Editing a helical minibinder against a DUF952 protein

The surface this binder covers is a patchwork of helices, strands and loops, with aromatic rings set among charged and polar side chains. It belongs to a DUF952 domain-containing protein from Ignavibacteriota, and the sequence here may be one domain of that protein.

Target: MIYHIIHKSDWVNTFGKEFYEPSSIVKEGFIHCSPAEKILDSCNNFFKHETGLLILCIDESKVRAEIKWEDLYDTGFNFPHIYGKLNKDAVIKTAEIGTDVNGEFVLPEDIFI

Starting binder, 72 residues: SEEAELEREYGESLRHRRFGLSQLLEKARRAGADPAFLAEVERLLAARVLEFFDRSAAMIEEVKARTRRLEQ

Structure prediction before any mutation:
């Protein structure tokens, strides 16, 4: 399972479409994803102070585009990147995510089920 | 404004770049990079979005190159 963070409005805008095509495909060549052990860090590091977020839970075996596990910033950890548009039938679950009183993101209890 | 338009259009990509560059900065610091160079990276990380957009890609590659030389 790999995880992608999206604004709810961007996900709603995909309704009725077969694919999810974020601007990162054009601008960077891929969709940013995180493994389970990094998804909370990704929320806090990349989406600080933002609201209206969903986490897409993606089954790697159903993704049609190529997935590369890469360490683009020499951090010592490989992150999954989807090199192309995401077929939405690979998204098996969505979960809303919010912050605590200190502004730190809190994962929903059932996200990894 | 030009800055607001950049943030709207490239905002997610720039957040990943800022985080990536901050990770590279810490790696360069641990490798013993020159303090003046580290300070320049810190200044760019704190720069306004227009300057960061213009310069961050080149800085990312420079930090990578310097860190690799230090670790050899």
């Amino acid at each position: 399972m790999i995880y992608h963070i999206i604004h709810k409005s961007d996900w709603v805008n995909t309704f009725g479409k077969e694919f999810y095509e974020p601007s990162s495909i054009v601008k960077e060549g891929f969709i940013h994803c995180s493994p389970a052990e990094k998804i909370l860090d990704s929320c806090n590091n990349f989406f600080k102070h933002e609201t209206g977020l969903l986490i897409l839970c993606i089954d790697e075996s159903k993704v049609r585009a190529e997935i590369k596990w890469e360490d683009l910033y020499d951090t010592g950890f490989n992150f999954p990147h989807i090199y192309g548009k995401l077929n939405k039938d690979a998204v098996i679950k969505t979960a809303e995510i919010g912050t605590d009183v200190n502004g730190e993101f809190v994962l929903p209890e059932d996200i990894f089920i | 404004s030009e800055e607001a338009e950049l943030e709207r259009e490239y905002g997610e990509s720039l957040r990943h770049r800022r985080f990536g560059l901050s990770q590279l900065l810490e790696k360069a610091r641990r490798a013993g990079a020159d303090p003046a160079f580290l300070a320049e990276v810190e200044r760019l990380l704190a720069a306004r979005v227009l300057e960061f957009f213009d310069r961050s890609a080149a800085m990312i590659e420079e930090v990578k190159a310097r860190t690799r030389r230090l670790e050899q």

On the target, helices supply Ser23, Ser24, Lys27, Glu28, Asn45 and Phe46, strands supply His4, Ile5, His7 and His32, and loops supply Phe47, Glu50 and Asp71 through Asp74. Every structure below, and every gain, loss or tie, is a computational estimate rather than a measurement. Each round makes one edit to the template, meaning the best design so far, and is compared with it.

Round 1. The edit is proline in place of the binder's Lys27, in its second helix. The starting design has no reliable placement on the target, so the lysine has no known partners. Predicted binding is reduced, and the placement remains uncertain. Proline lacks the backbone NH that a helix needs, so it may disturb the fold.

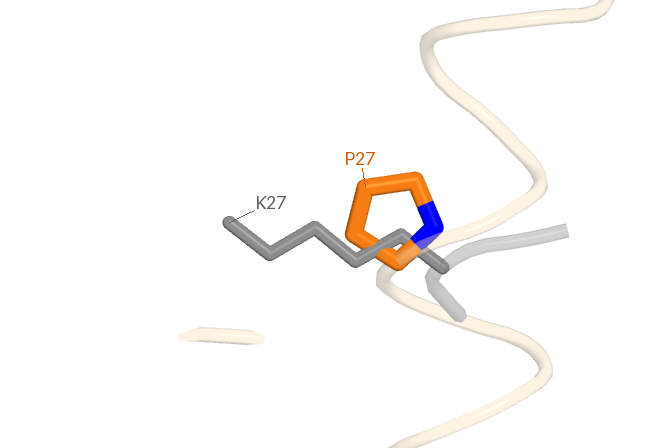
Proline in place of binder Lys27, with the old binder laid onto the new pose and no target residue near enough to draw; close-ups show old side chains gray, new ones orange and target residues blue. Only one of the repeated predictions is pictured each time, with dashes for its possible hydrogen bonds; a bond that most other predictions lack is treated as absent in the text.

Round 2. Threonine goes in place of binder Ser13, also in the second helix and without assignable contacts. The edit is predicted to be harmless but no help, and the binder still has no dependable pose. Threonine keeps the hydroxyl and adds only a methyl, which may be too little to matter. Serine stays.

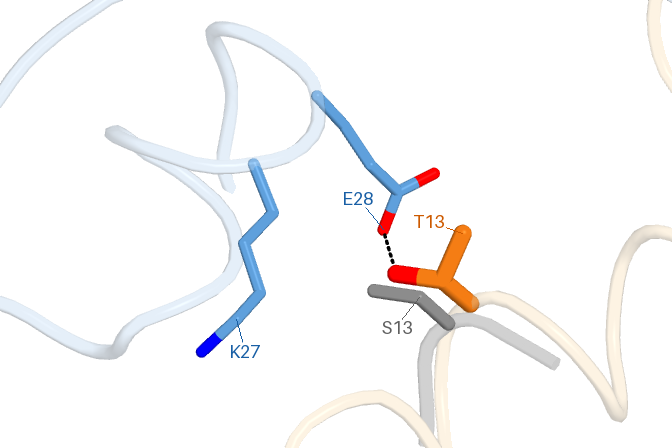
Threonine in place of binder Ser13, with target Lys27 and Glu28.

Round 3. Next comes glutamine in place of binder Arg17, whose partners are likewise unknown. This is computed to be unfavorable. The edit removes a positive charge from the second helix, but with neither version convincingly docked, contacts cannot explain the loss.

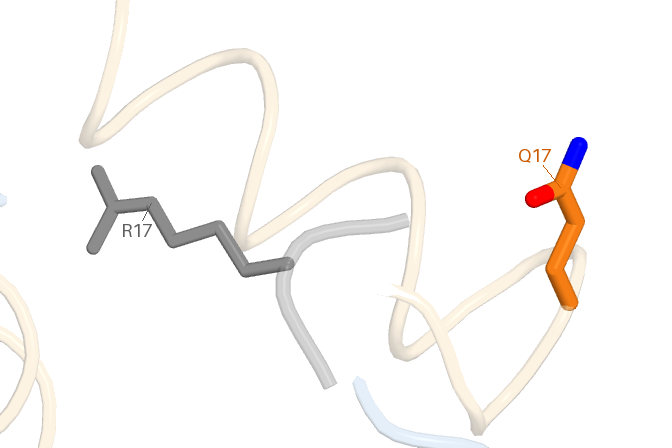
Glutamine in place of binder Arg17, with the old binder laid onto the new pose and no target residue within drawing distance.

Round 4. Asparagine in place of binder Gln23 shortens an amide side chain in the same helix, again with no established partner. Predicted binding is essentially unchanged. The pose stays unresolved, so this says little about what the position prefers, and the starting design remains the template.

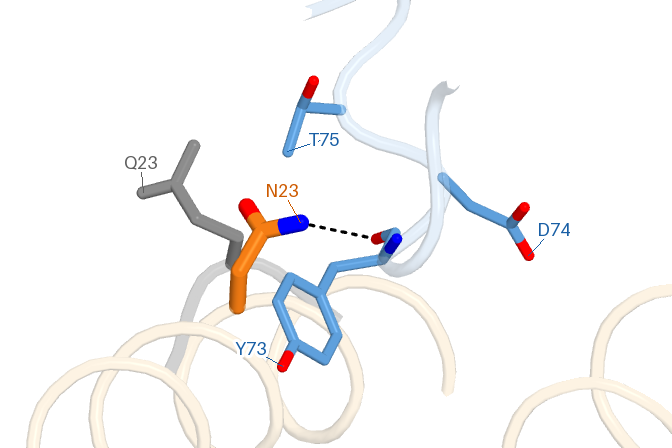
Asparagine in place of binder Gln23, with target Tyr73, Asp74 and Thr75.

Round 5. In the binder's fourth helix, valine goes in place of Thr67, which has no defined contacts. The edit is expected to enhance affinity greatly, and it enters the template. The binder now takes a credible pose, yet Val67 has no consistent contact with the target. Exchanging a hydroxyl for a methyl may improve the binder's own packing, though that is only an inference.

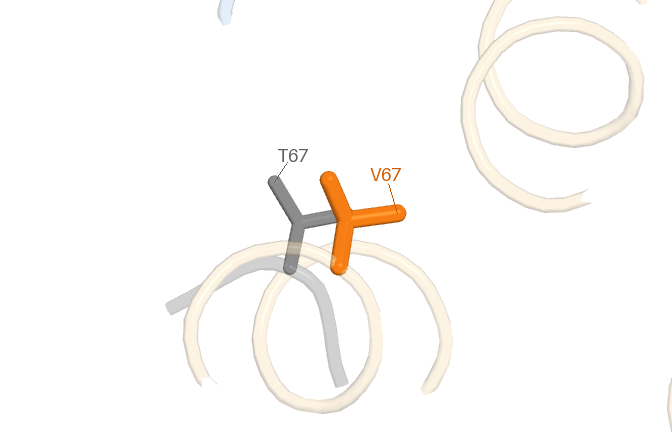
Valine in place of binder Thr67, with no target residue close enough to show.

Round 6. Phenylalanine in place of binder Ile60 alters a fourth-helix residue that rests against target Tyr73. Predicted binding is sharply reduced, and the model no longer places the binder reliably. The space beside the tyrosine probably fits a compact aliphatic group better than a broad, rigid ring.

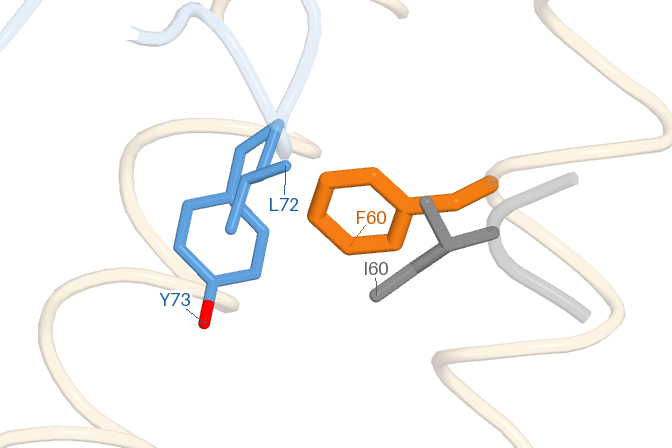
Phenylalanine in place of binder Ile60, with target Leu72 and Tyr73.

Round 7. The edit is histidine in place of binder Arg17, which in the current pose only grazes target Glu28 and Tyr73. It is predicted to be helpful and is carried forward. His17 lightly touches the same residues and target Lys27. Binder His16 gains a backbone hydrogen bond with Tyr73, while binder Glu9 stops packing against Lys27. The shorter side chain may let the second helix settle more snugly, although shortness alone did not help with glutamine in the undocked design.

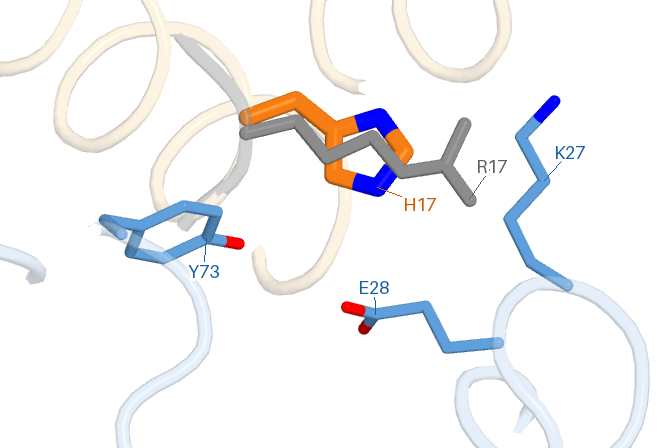
Histidine in place of binder Arg17, with target Lys27, Glu28 and Tyr73.

Round 8. Leucine goes in place of binder Phe53, a fourth-helix residue that packs against target Lys27 and shares a backbone hydrogen bond with it. The result is computed to be strongly unfavorable. Leucine keeps both interactions, but binder Glu12 loses its packing on target Phe47. The local contacts do not account for so large a drop; perhaps the ring helps hold the binder's helices in position.

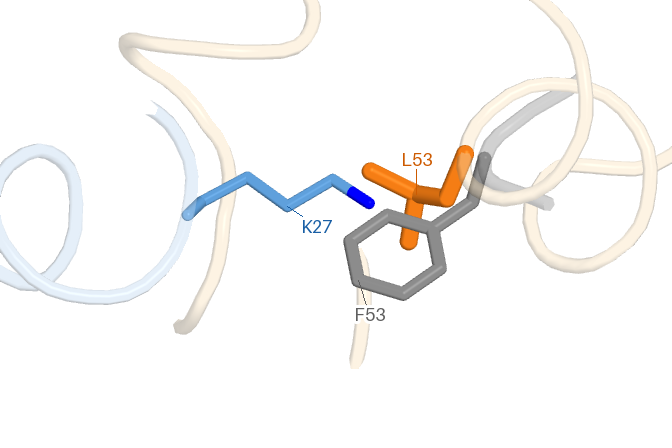
Leucine in place of binder Phe53, with target Lys27.

Round 9. Valine in place of binder Gly20 adds a side chain where the second helix just brushes target Tyr73. This is expected to reduce affinity severely, and no trustworthy pose remains. Glycine is usually a poor helix former, but here its lack of a side chain probably leaves room for the tyrosine.

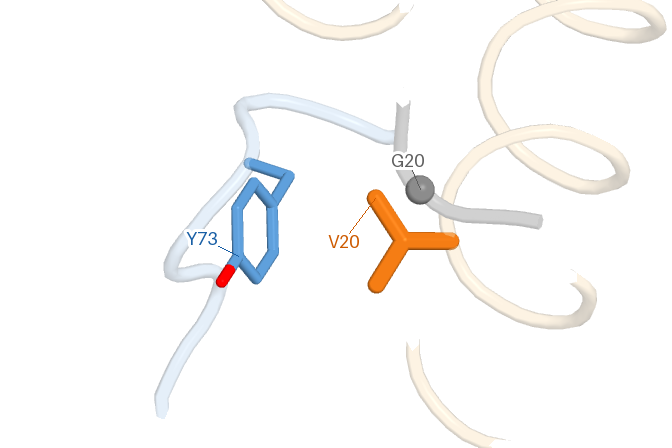
Valine in place of binder Gly20, with target Tyr73.

Round 10. One helical turn along, phenylalanine goes in place of binder Leu24, which also lies against target Tyr73. The edit is predicted to be very harmful. The docking becomes uncertain, suggesting that the larger ring crowds the tyrosine or the neighboring binder residues.

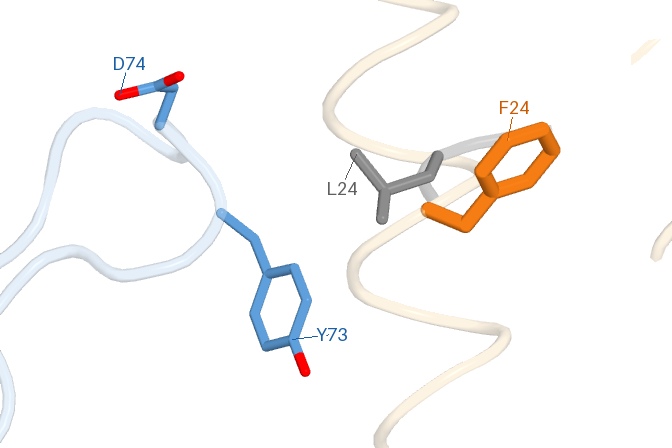
Phenylalanine in place of binder Leu24, with target Tyr73 and Asp74.

Round 11. Phenylalanine in place of binder Glu12 changes a residue early in the second helix that packs against target Phe47. Predicted binding is greatly reduced. The new ring keeps that contact and also reaches target Ile5, Ile6 and His7. Touching more of the target is no guarantee of a better fit, and this bulky nonpolar group may wedge the helix out of position.

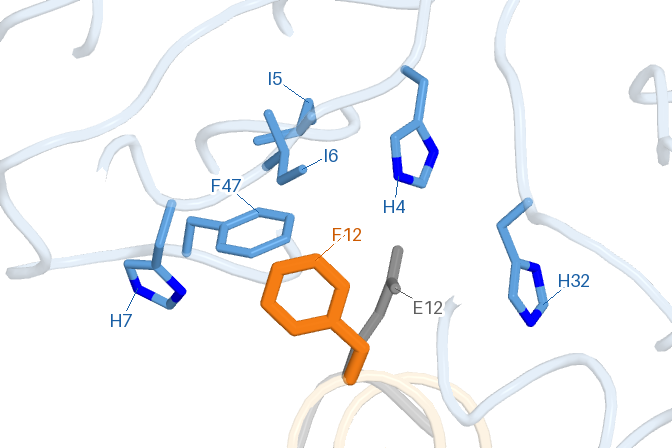
Phenylalanine in place of binder Glu12, with target His4, Ile5, Ile6, His7, His32 and Phe47.

Round 12. Here the edit is isoleucine in place of binder His16. The histidine hydrogen-bonds to target His32, packs against His32 and Phe46, and has the backbone hydrogen bond with Tyr73. The edit is computed to be unfavorable. Isoleucine packs against all of these residues but makes neither hydrogen bond, so nonpolar contact seems a poor substitute for a ring that can both pack and bond.

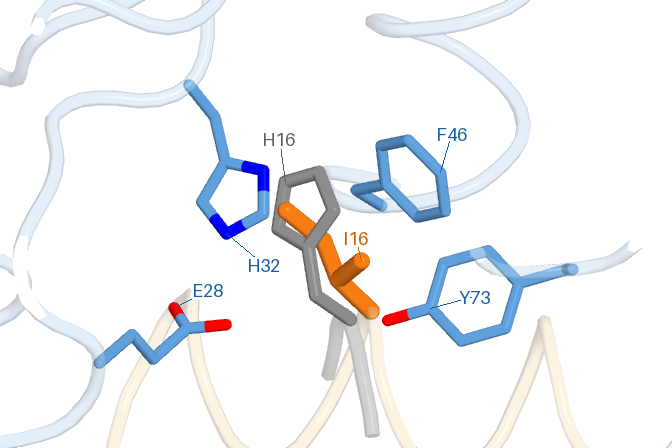
Isoleucine in place of binder His16, with target Glu28, His32, Phe46 and Tyr73.

Round 13. Glutamine in place of binder Phe53 puts a polar side chain where the ring meets target Lys27. Predicted binding is reduced by a wide margin. Gln53 has no lasting contact with the target, and binder Glu12 again loses its packing on target Phe47. Since leucine also fares badly, the position seems to need the size or flatness of phenylalanine, beyond mere hydrophobicity.

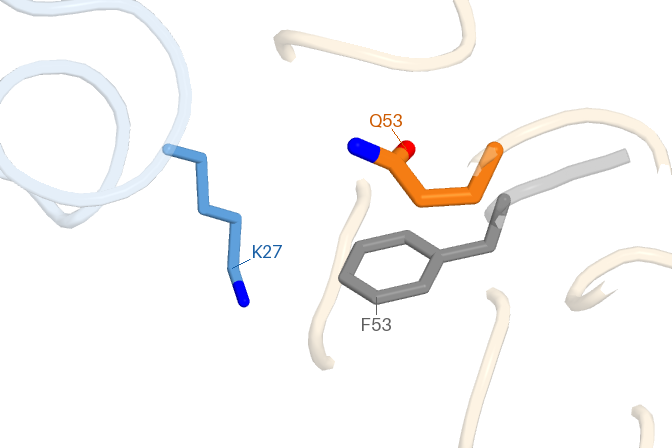
Glutamine in place of binder Phe53, with target Lys27.

Round 14. Isoleucine in place of binder Leu24 rearranges the side chain next to target Tyr73 without changing its size. This is expected to reduce affinity. Ile24 still packs against the tyrosine, so no lost contact explains it. Branching close to the backbone may suit the helix, or this space, less well.

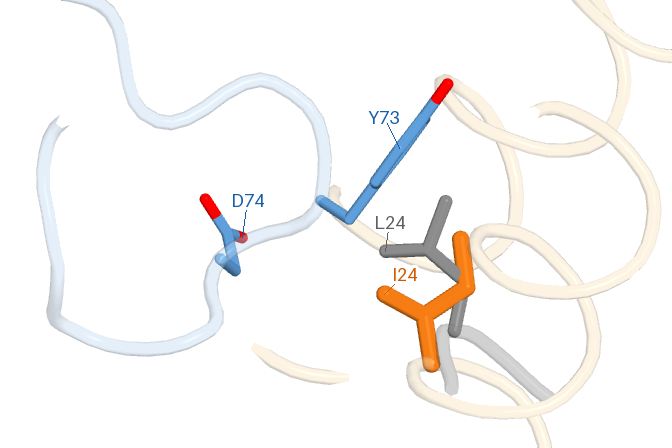
Isoleucine in place of binder Leu24, with target Tyr73 and Asp74.

Round 15. In the binder's first helix, leucine goes in place of Glu9, which packs against target Ser23 and shares a backbone hydrogen bond with it. The edit is computed to be highly unfavorable, leaving the binder without a clear pose. A nonpolar side chain is probably a poor match for this polar edge, where target Lys27 offers a positive charge nearby.

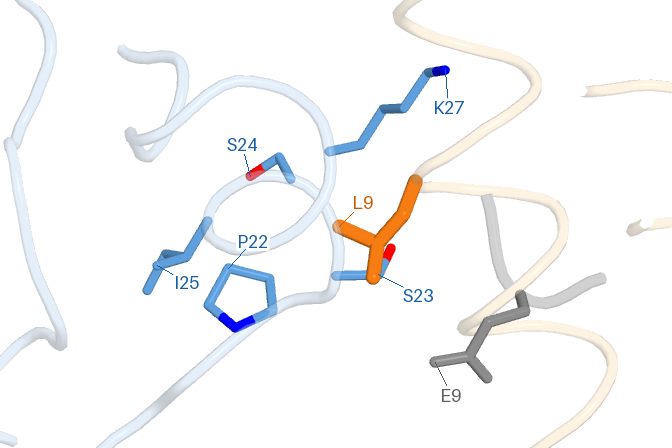
Leucine in place of binder Glu9, with the variant laid onto the earlier pose beside target Pro22, Ser23, Ser24, Ile25 and Lys27.

Round 16. Aspartate in place of binder Glu12 shortens the side chain lying against target Phe47 and keeps its charge. Predicted binding is improved, and the edit joins the template. Asp12 only skims target His4, Ile5, His32 and Phe47, while binder Arg15 now packs against Phe47. A smaller residue may make room for the arginine, which would also fit the poor result with phenylalanine here.

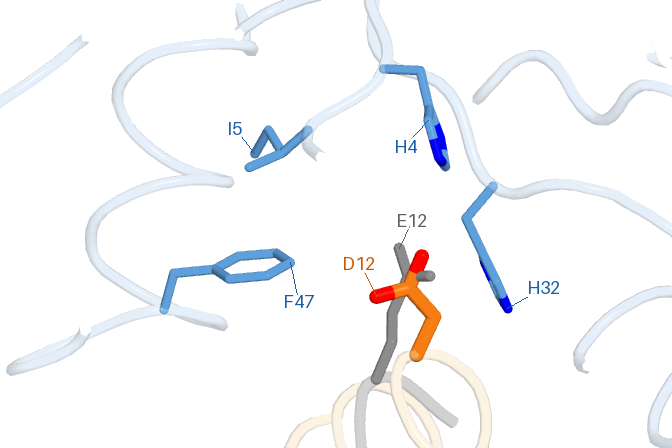
Aspartate in place of binder Glu12, with target His4, Ile5, His32 and Phe47.

Round 17. Serine goes in place of binder Arg15. The arginine lies against target Phe46 and Phe47, hydrogen-bonds to the Phe46 backbone and forms a salt bridge with Glu50. The edit is predicted to be harmful. Serine keeps only the packing on Phe46, presumably because it is too short for the other partners and has no charge to offer the glutamate.

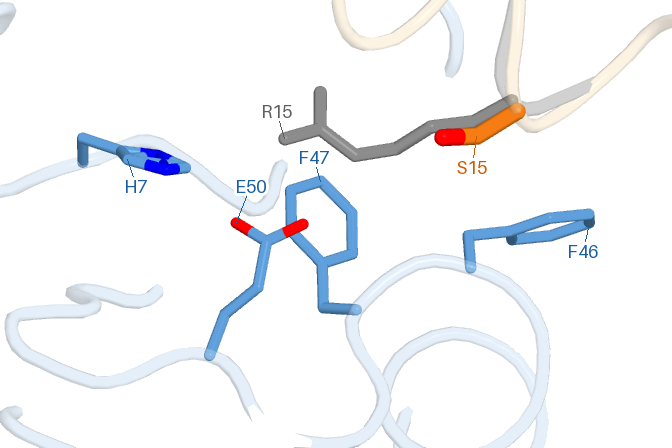
Serine in place of binder Arg15, with target His7, Phe46, Phe47 and Glu50.

Round 18. The edit is asparagine in place of binder His17, which in this template hydrogen-bonds to target Glu28. It is expected to reduce affinity markedly, and the pose becomes unreliable. Asparagine can also donate a hydrogen bond, but histidine's ring may supply a reach and shape that the amides and arginine do not.

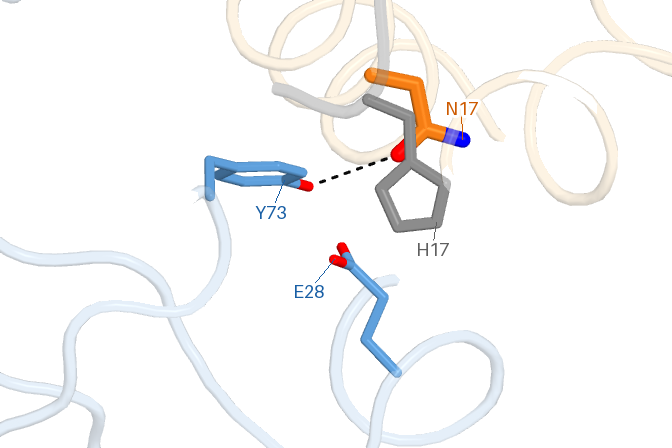
Asparagine in place of binder His17, with target Glu28 and Tyr73.

Round 19. Methionine in place of binder Leu24 brings a longer, more flexible side chain to the contact with target Tyr73. Predicted binding is reduced. Met24 only brushes Tyr73 and Asp74, and new packing between binder Lys64 and Tyr73 does not compensate. Taken with phenylalanine and isoleucine, this suggests that leucine's particular shape is what fits.

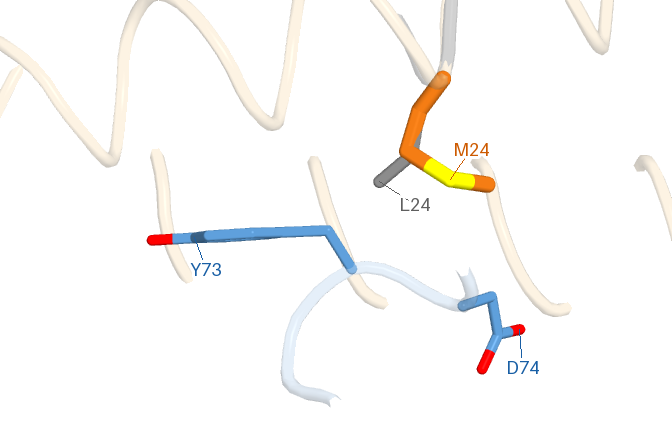
Methionine in place of binder Leu24, with target Tyr73 and Asp74.

The best design overall is the template from round 16, with valine in place of Thr67, histidine in place of Arg17 and aspartate in place of Glu12. Its predicted binding is greatly improved over the start, and its interface is modelled with confidence.

Final binder: SEEAELEREYGDSLRHHRFGLSQLLEKARRAGADPAFLAEVERLLAARVLEFFDRSAAMIEEVKARVRRLEQ

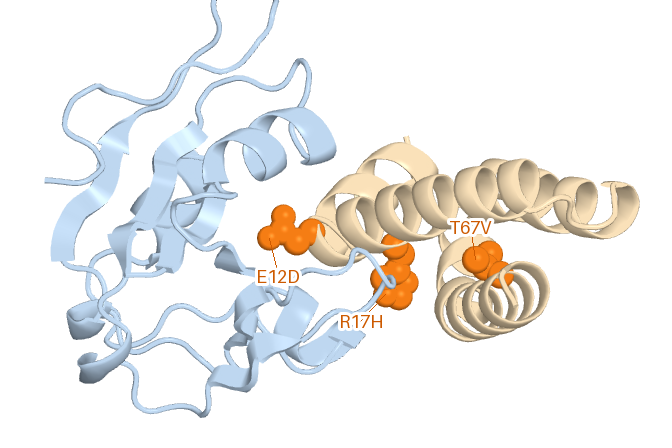
The final complex, with the target pale blue, the binder pale orange and the side chains that differ from the start as orange spheres.

For this target, the predictions favor a close fit around its Tyr73: glycine at binder position 20, leucine at 24 and isoleucine at 60. Beside target His32 and Phe46 they favor histidine at 16, whose backbone also bonds with Tyr73, and histidine at 17 to hydrogen-bond with target Glu28. Near target Phe47 they favor a short aspartate at 12 and a long, positive arginine at 15 that reaches Glu50. Target Lys27 is best met by phenylalanine at 53 and glutamate at 9, which forms a salt bridge with it in the final model. Valine at 67 is favored despite making no steady contact.

Other binder contacts in the final model are less well tested. Tyr10 packs against target Lys27, Phe19 against Asn45 and Phe46, and Ser13 hydrogen-bonds to Glu28. The binder's Lys27, Lys64 and Arg68 engage the acidic loop around target Asp74.

The predictions argue against added bulk at binder positions 12, 20, 24 and 60, against trading the polar side chains at 9 and 16 for aliphatic ones, against shortening Arg15, and against giving up the rings at 17 and 53.